# Designing an antibody Fv against a DUF2442 domain-containing protein

Target, a DUF2442 domain-containing protein from Burkholderiaceae: MINRVRPIAIAVTVEENSFTVHLKDGRTLRVPWRPYPNLLAATPQQKKAVRISAPGGGLHWDQLDEDISVRGLMRDAERRYLEERPKSVAVAVKVDINDL

Starting Fv, numbered sequentially along each chain: VH: QVQLVQSGAEVKKPGASVKVSCKASGYTFTNYYMHWVRQAPGQGLEWMGRINPLDGDTKYAPRLQDRVTMTRDTSTSTVYMELSSLRSEDTAVYYCARSKPNRKTGLNYWGQGTTVTVSS VL: DVVMTQSPLSLPVTLGQPASISCKSSQSLVDSDGDDLLNWFQQRPGQSPRRLIYEGAVQYSGVPDRFSGSGSGTDFTLKISRVEAEDVGVYYCMQNLQLPYTFGQGTRLEIK

This is the structural model for those sequences.
Amino acid sequence: MINRVRPIAIAVTVEENSFTVHLKDGRTLRVPWRPYPNLLAATPQQKKAVRISAPGGGLHWDQLDEDISVRGLMRDAERRYLEERPKSVAVAVKVDINDL
Amino acid sequence: QVQLVQSGAEVKKPGASVKVSCKASGYTFTNYYMHWVRQAPGQGLEWMGRINPLDGDTKYAPRLQDRVTMTRDTSTSTVYMELSSLRSEDTAVYYCARSKPNRKTGLNYWGQGTTVTVSS
Amino acid sequence: DVVMTQSPLSLPVTLGQPASISCKSSQSLVDSDGDDLLNWFQQRPGQSPRRLIYEGAVQYSGVPDRFSGSGSGTDFTLKISRVEAEDVGVYYCMQNLQLPYTFGQGTRLEIK
């Protein structure tokens, strides 16, 4: 079993169509709202009300019944990247989080 | 606001049955599983089973599967747990608790509990 | 069934001091994605259990930052960095890797 190091979020930047998670190791991940129906349906003010729990493994929108594991968020982003690639490049390619 | 509101306390004789209800509000009832967990006086927690309100599918703890039945009514957003052939050891507080279907998150909201007392 | 073993079962703590609760499982709680399917709950006197931690270390919404989870595989720890009076109660771990879900025996935290 591969032992995975837990990613640590240190900041979240909220934009109109996405939010960006800034990791302690310098990586960033831009995430669209669409995969998260409770967030997608939220007002701009509600979207901005995000909290990072100590030590940085979870994102929380307390008023929206939404708790997102940072590890799960990164895994979902990689999966979306792999599913959206053109067929001609379907060889197994690892995605750098900063390329998303 | 997610709320799970359970029916009131019950006193039963051994051999009887009890049916506890759990009414959900503040979310889409059929999108989340409902579990039942009980706690005997001064004891820990025991998972009893869960129901998927969308299709009524159930999974029961093996120790209880011959005596427990879980049903739901989507028109009232209510889940029911019925326990038959009651014994004194079934005296407990019975909780409903919600989970997401992906099973990675645990039991994220709990009802207030229903005390069931089985005594002669 | 997966057996969950908590220690200590009784934990007297001075206000403002840290507390640490151990939970060990009879088998690995790691799923096919590499996530630890281990949860922590708090039950205050006379109340329903309240969610604290899932996936071994991820807080639920509304949980104070003084509560943290750590560990992996079979060995897990809940820590409270500075115990407050409202932290009195019983703490349970639960595995949700396989049915039936199973709980630890509980750890009673008290202010001494």

All structures and binding outcomes here are computed predictions, not laboratory measurements.

## Round 1: VH Leu54 to Glu; VL Val58 to Arg, Tyr60 to Phe

Problem: In CDR-L2, Val58 rests against target Ser69 and Tyr60 grazes target Arg51, His60 and Asp67. VH Leu54 has no stable contact. How do these substitutions change binding?

Solution: They sharply erode predicted binding, leaving no reliable pose to show which is responsible.

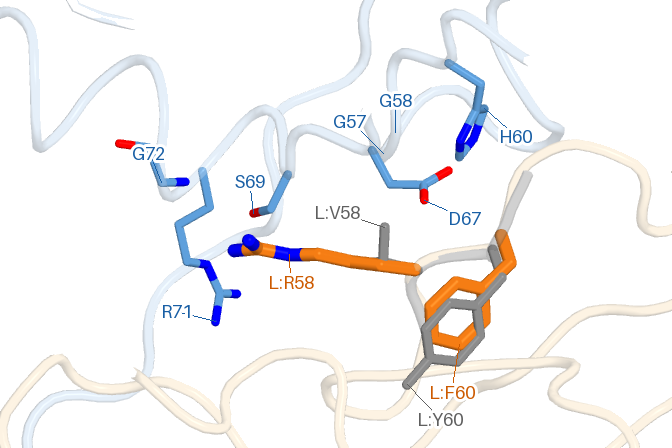
VL Val58 to Arg and Tyr60 to Phe (old gray, new orange), overlaid on the earlier pose near target His60 and Ser69 (blue). Throughout, dashed lines are the polar contacts of just the one model drawn; the text counts only contacts that most of the models share.

## Round 2: VL Val58 to Ile

Problem: What does enlarging this residue beside target Ser69 do to affinity?

Solution: Predicted affinity rises, and Ile58 is kept. It still touches Ser69, but the pose shifts and VL Gln59 gains contacts with target Ser53 and Ala54. The extra methyl group may seat CDR-L2 better.

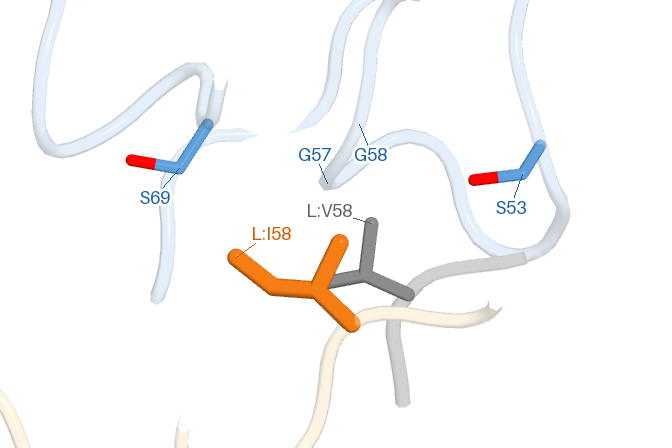
VL Val58 to Ile, with target Ser53 and Ser69.

## Round 3: VH Asn52 to Thr, Arg103 to Tyr, Lys104 to Gln

Problem: Lys104 in CDR-H3 lies near the similarly charged target Arg75; the others lack stable contacts. Tighter or looser binding?

Solution: Far looser in the prediction, with no dependable pose to explain why.

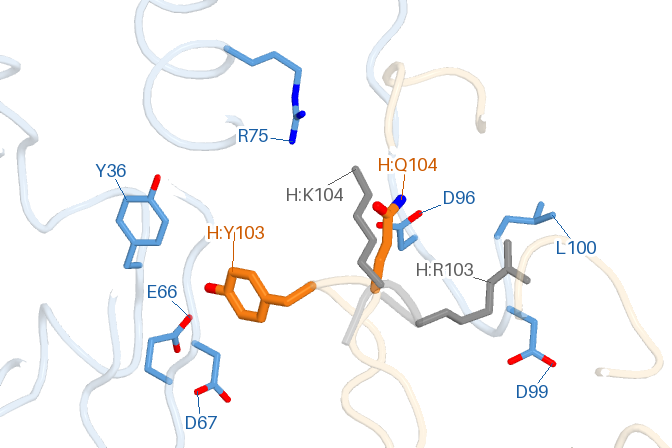
VH Arg103 to Tyr and Lys104 to Gln, overlaid on the earlier pose near target Glu66 and Arg75.

## Round 4: VL Leu99 to Tyr

Problem: This CDR-L3 leucine makes no lasting contact. Could tyrosine weaken the interaction?

Solution: Yes, weakening is predicted. Tyr99 also stays unengaged, while VH Lys100 trades its hydrogen bond to the target's Asp65 backbone for a Glu66 salt bridge, suggesting an indirect effect.

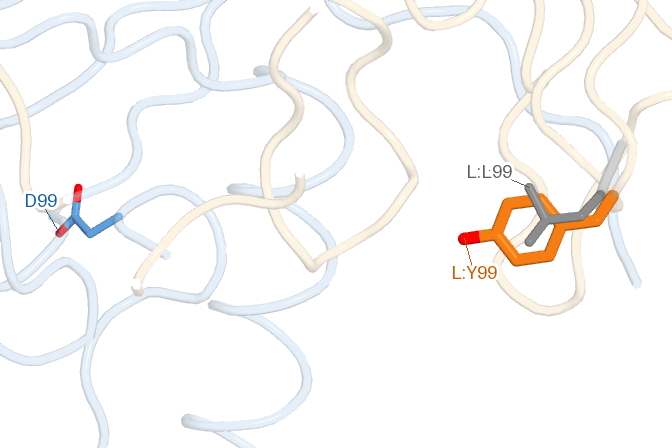
VL Leu99 to Tyr, with target Asp99.

## Round 5: VH Lys100 to Arg; VL Gln59 to Val, Leu99 to Arg

Problem: VH Lys100 bonds to target Asp65, VL Gln59 contacts target Ser53, Ala54 and His60, and VL Leu99 is free. Would binding be worse or better?

Solution: Worse, as modelled. VH Arg100 and Arg103 gain salt bridges to target Glu66, but VL Val59 loses the Ala54 packing and VL Arg99 only brushes the target. Losses in VL may outweigh the gains.

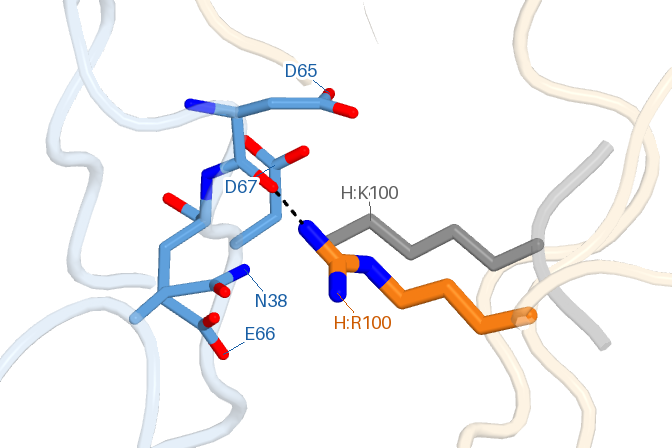
VH Lys100 to Arg, with target Asp65 and Glu66.

## Round 6: VH Tyr33 to Trp

Problem: This CDR-H1 tyrosine has no regular target partner. What happens with a larger ring?

Solution: Predicted binding weakens. Trp33 finds no partner either, and VH Lys100 moves from target Asp65 to Glu66 and Asp67, so the cost may be indirect.

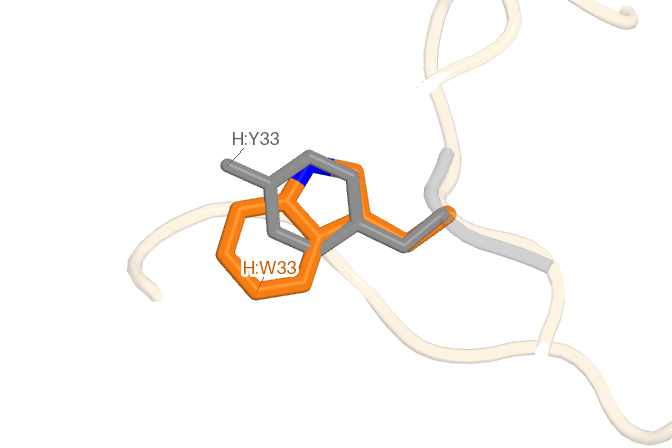
VH Tyr33 to Trp, with the old binder overlaid on the new pose.

## Round 7: VH Asp55 to Asn, Lys100 to Arg, Asn108 to Pro

Problem: In CDR-H3, Lys100 bonds to target Asp65 and Asn108 grazes it; Asp55 in CDR-H2 is unengaged. How does binding change?

Solution: Predicted binding gets a boost, and all three carry forward. Arg100 keeps the backbone bond and, with VH Arg103, forms salt bridges to target Glu66. Arginine's broad charged group may serve both partners at once, though its contribution is not isolated.

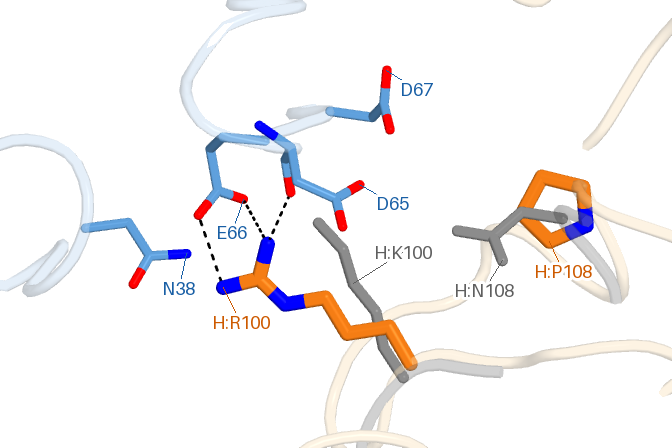
VH Lys100 to Arg and Asn108 to Pro, with target Asp65 and Glu66.

## Round 8: VL Asp36 to Ser, Glu55 to Asp, Leu97 to Asn

Problem: Target Arg6 has a salt bridge with VL Asp36 and a backbone hydrogen bond with VL Glu55; VL Leu97 is free. What do these substitutions do to affinity?

Solution: Computed affinity drops steeply, and no trustworthy pose emerges. Removing one acid and shortening another may release Arg6.

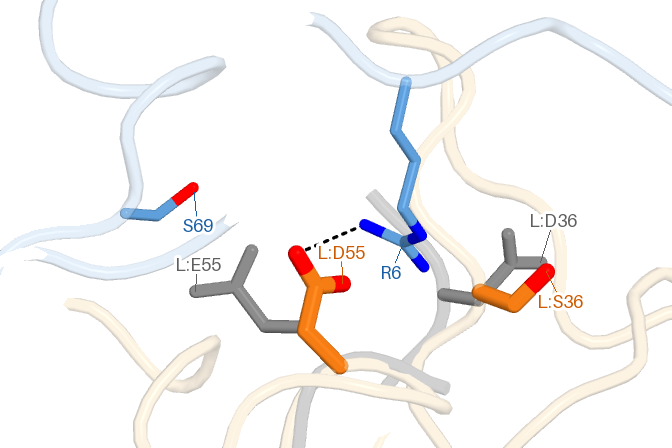
VL Glu55 to Asp and Asp36 to Ser, with target Arg6 and Ser69.

## Round 9: VH Met34 to Ile, Arg100 to Lys; VL Asp31 to Asn

Problem: Of these, only Arg100 consistently holds the target, at Asp65 and Glu66. Tighter or looser?

Solution: Much looser binding is expected. Lys100 keeps only Glu66, the pose shifts, and VH Tyr32 and Arg103 lose their bonds. This fits a preference for arginine, although the other substitutions may contribute.

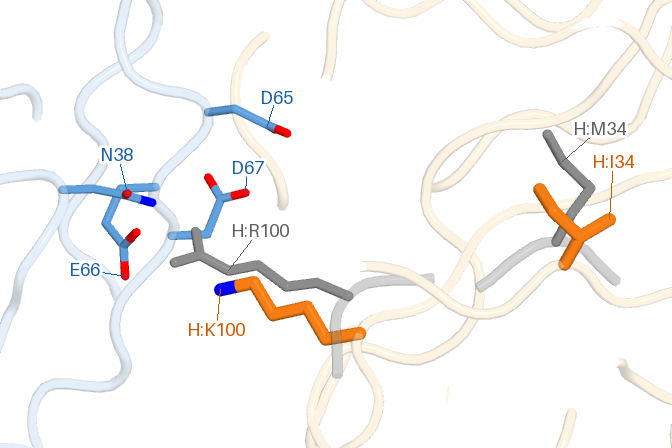
VH Arg100 to Lys and Met34 to Ile, with target Asp65 and Glu66.

## Round 10: VH Lys104 to Pro

Problem: Lys104 puts a positive charge near target Arg75. Could proline weaken the interaction?

Solution: Yes, greatly, in the prediction. The like-charge pairing disappears, so contacts do not explain the loss. Proline may constrain CDR-H3 unfavorably.

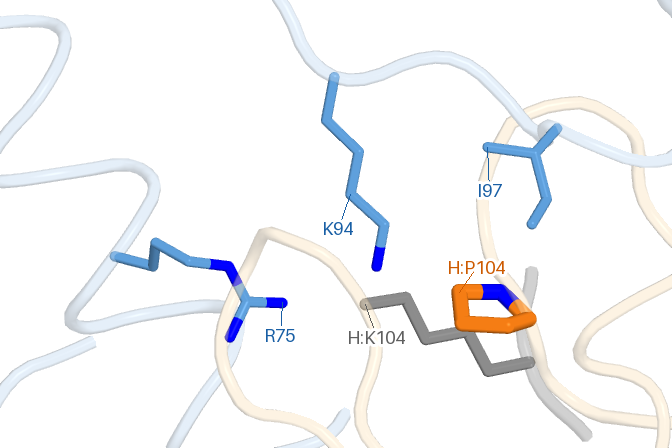
VH Lys104 to Pro, with target Arg75.

## Round 11: VH Tyr33 to Phe, Arg50 to Pro; VL Asp33 to Ser

Problem: Asp33 in CDR-L1 pairs with target Arg75 and Arg79; neither VH residue has a steady partner. Would binding be worse or better?

Solution: Far worse, as modelled. In a shifted pose, VH Phe33 and Pro50 meet target Ile97, but VL Ser33 only skims Arg75. Lost salt bridges and a possibly disruptive proline could both matter.

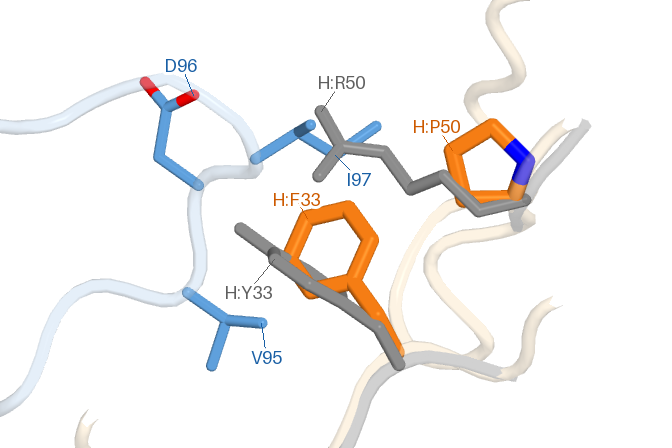
VH Tyr33 to Phe and Arg50 to Pro near target Val95 and Ile97, with the old binder overlaid on the new pose.

## Round 12: VL Leu99 to Tyr

Problem: Leu99 remains free in the best design so far. What happens with tyrosine now that VH carries Arg100?

Solution: Predicted binding again weakens. Tyr99 adds no stable contact, while salt bridges to target Glu66 and Arg75 are lost despite new ones to Asp65 and Asp67, suggesting indirect disturbance.

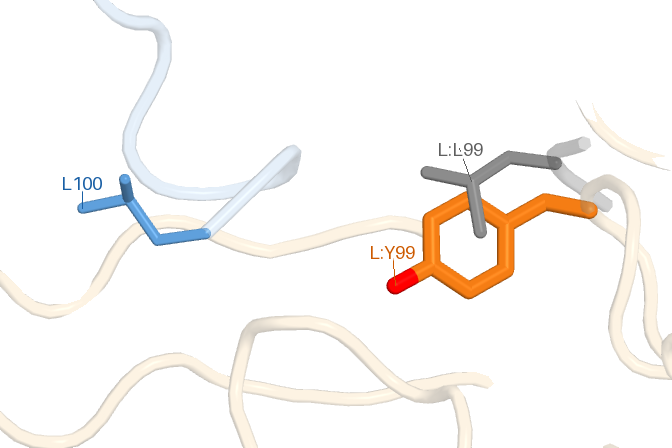
VL Leu99 to Tyr, with target Leu100.

## Round 13: VL Ala57 to Tyr, Gln59 to Ser, Asn96 to Asp

Problem: In CDR-L2, Ala57 touches target Arg6, and Gln59 contacts target Ser53, Ala54 and His60. Asn96 in CDR-L3 is unengaged. How does binding change?

Solution: Predicted binding strengthens, and all three are kept. Tyr57 spreads across target Arg6, Pro55 and Gly57, while Ser59 drops the His60 bond but adds hydrogen bonds to the Ala54 backbone. A broad ring and a small polar residue plausibly fit this target loop better, though neither is tested alone.

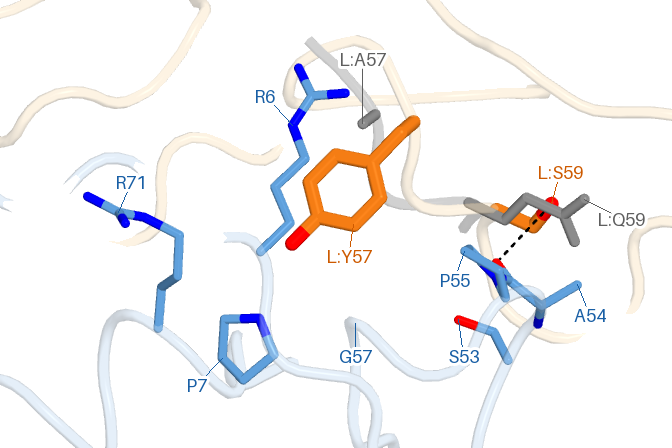
VL Gln59 to Ser and Ala57 to Tyr, with target Arg6, Ala54 and Pro55.

## Round 14: VL Tyr57 to Arg

Problem: Tyr57 covers target Arg6, Pro55 and Gly57. What does arginine do to affinity?

Solution: It lowers predicted affinity. Arg57 retains only Arg6, a like charge, so reduced packing and repulsion are likely causes.

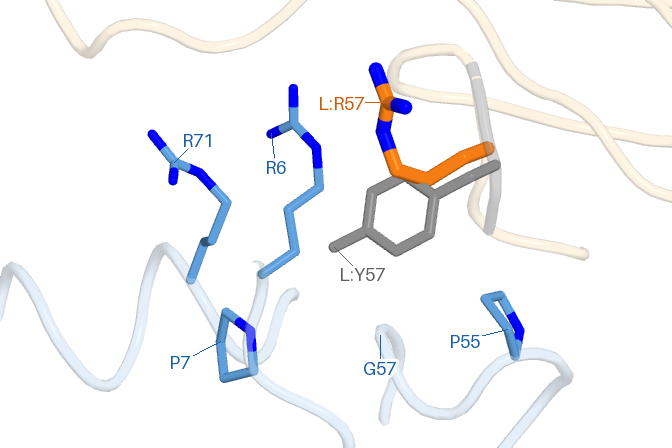
VL Tyr57 to Arg, with target Arg6, Pro55 and Gly57.

## Round 15: VH Tyr109 to Lys

Problem: This CDR-H3 tyrosine grazes target Asp65. Tighter or looser with lysine?

Solution: Neither, really: predicted binding is similar, and Tyr109 stays. Lysine also just brushes Asp65, probably too lightly for its charge to help.

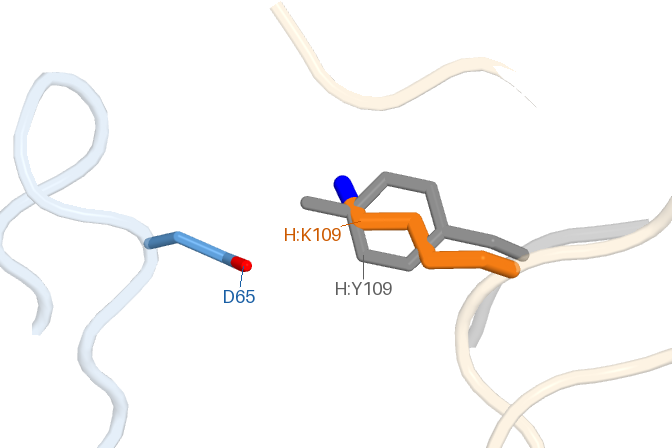
VH Tyr109 to Lys, with target Asp65.

## Round 16: VH Tyr27 to Asn, Arg100 to Asn; VL Ile58 to Val

Problem: VH Tyr27 skims target Asp65, VH Arg100 holds target Asp65 and Glu66, and VL Ile58 now touches target Gly57. Could these substitutions weaken the interaction?

Solution: Yes, a large loss is predicted. Asn27 bonds to Asp65 and Val58 keeps Gly57, but the short, neutral Asn100 loses both partners, which is the likeliest cause.

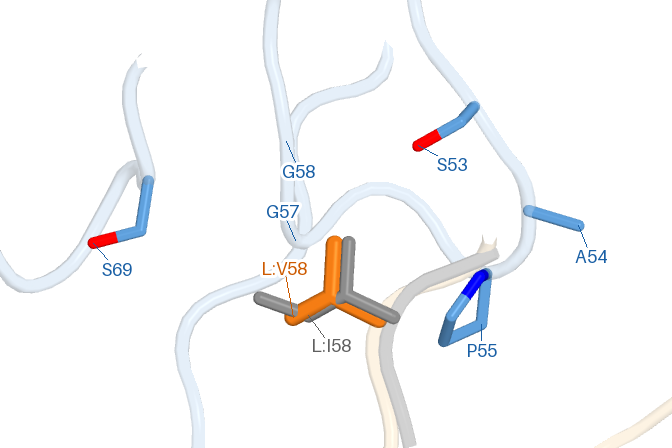
VL Ile58 to Val, with target Gly57 and Ser69.

## Round 17: VH Arg103 to Lys, Gly106 to Ser; VL Tyr60 to Ala

Problem: In CDR-H3, Arg103 pairs with target Glu66 and Gly106 is free; VL Tyr60 brushes target Ser53. Would binding be worse or better?

Solution: Worse, by prediction. Lys103 disengages and VH Arg100 turns to target Asp67. Losing both Glu66 salt bridges may explain the decline.

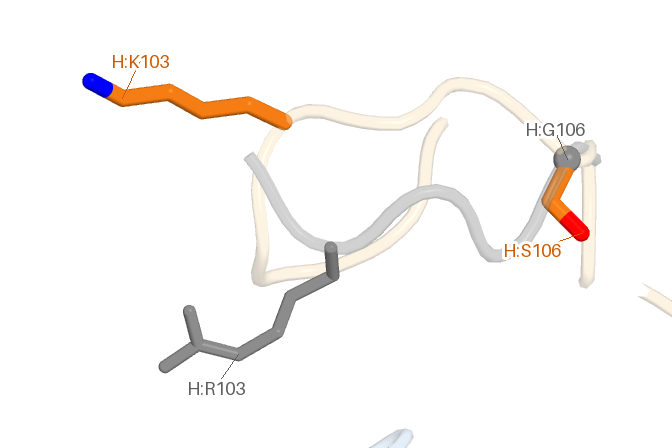
VH Arg103 to Lys and Gly106 to Ser, with the old binder overlaid on the new pose.

## What this target wants from a binder

The best design comes from round 13 and is predicted to bind far better than the start. It carries VH Asn55, Arg100 and Pro108, with VL Tyr57, Ile58, Ser59 and Asp96.

Final Fv: VH: QVQLVQSGAEVKKPGASVKVSCKASGYTFTNYYMHWVRQAPGQGLEWMGRINPLNGDTKYAPRLQDRVTMTRDTSTSTVYMELSSLRSEDTAVYYCARSRPNRKTGLPYWGQGTTVTVSS VL: DVVMTQSPLSLPVTLGQPASISCKSSQSLVDSDGDDLLNWFQQRPGQSPRRLIYEGYISYSGVPDRFSGSGSGTDFTLKISRVEAEDVGVYYCMQDLQLPYTFGQGTRLEIK

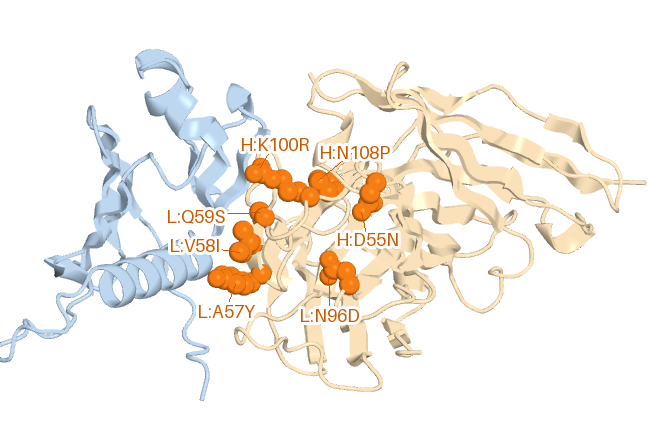
The final complex, with the target pale blue, the binder pale orange and changed side chains as orange spheres.

The predictions favor matching two charged patches. Target Asp65 and Glu66 suit arginines at VH 98, 100 and 103, supported by a hydrogen bond from VH Tyr32. Target Arg4, Arg6, Arg71 and Arg75 suit aspartates at VL 33, 35 and 36. Against target Ser53 to Gly57, the favored CDR-L2 has an aromatic ring at 57, isoleucine at 58 and a small hydrogen-bonding residue at 59.

The predictions disfavor designs that strip those charges or shorten those arginines, as well as arginine at VL 57 and proline at VH 104. Larger residues at VH 33 and VL 99 also fare worse, even though neither position holds the target in the best design.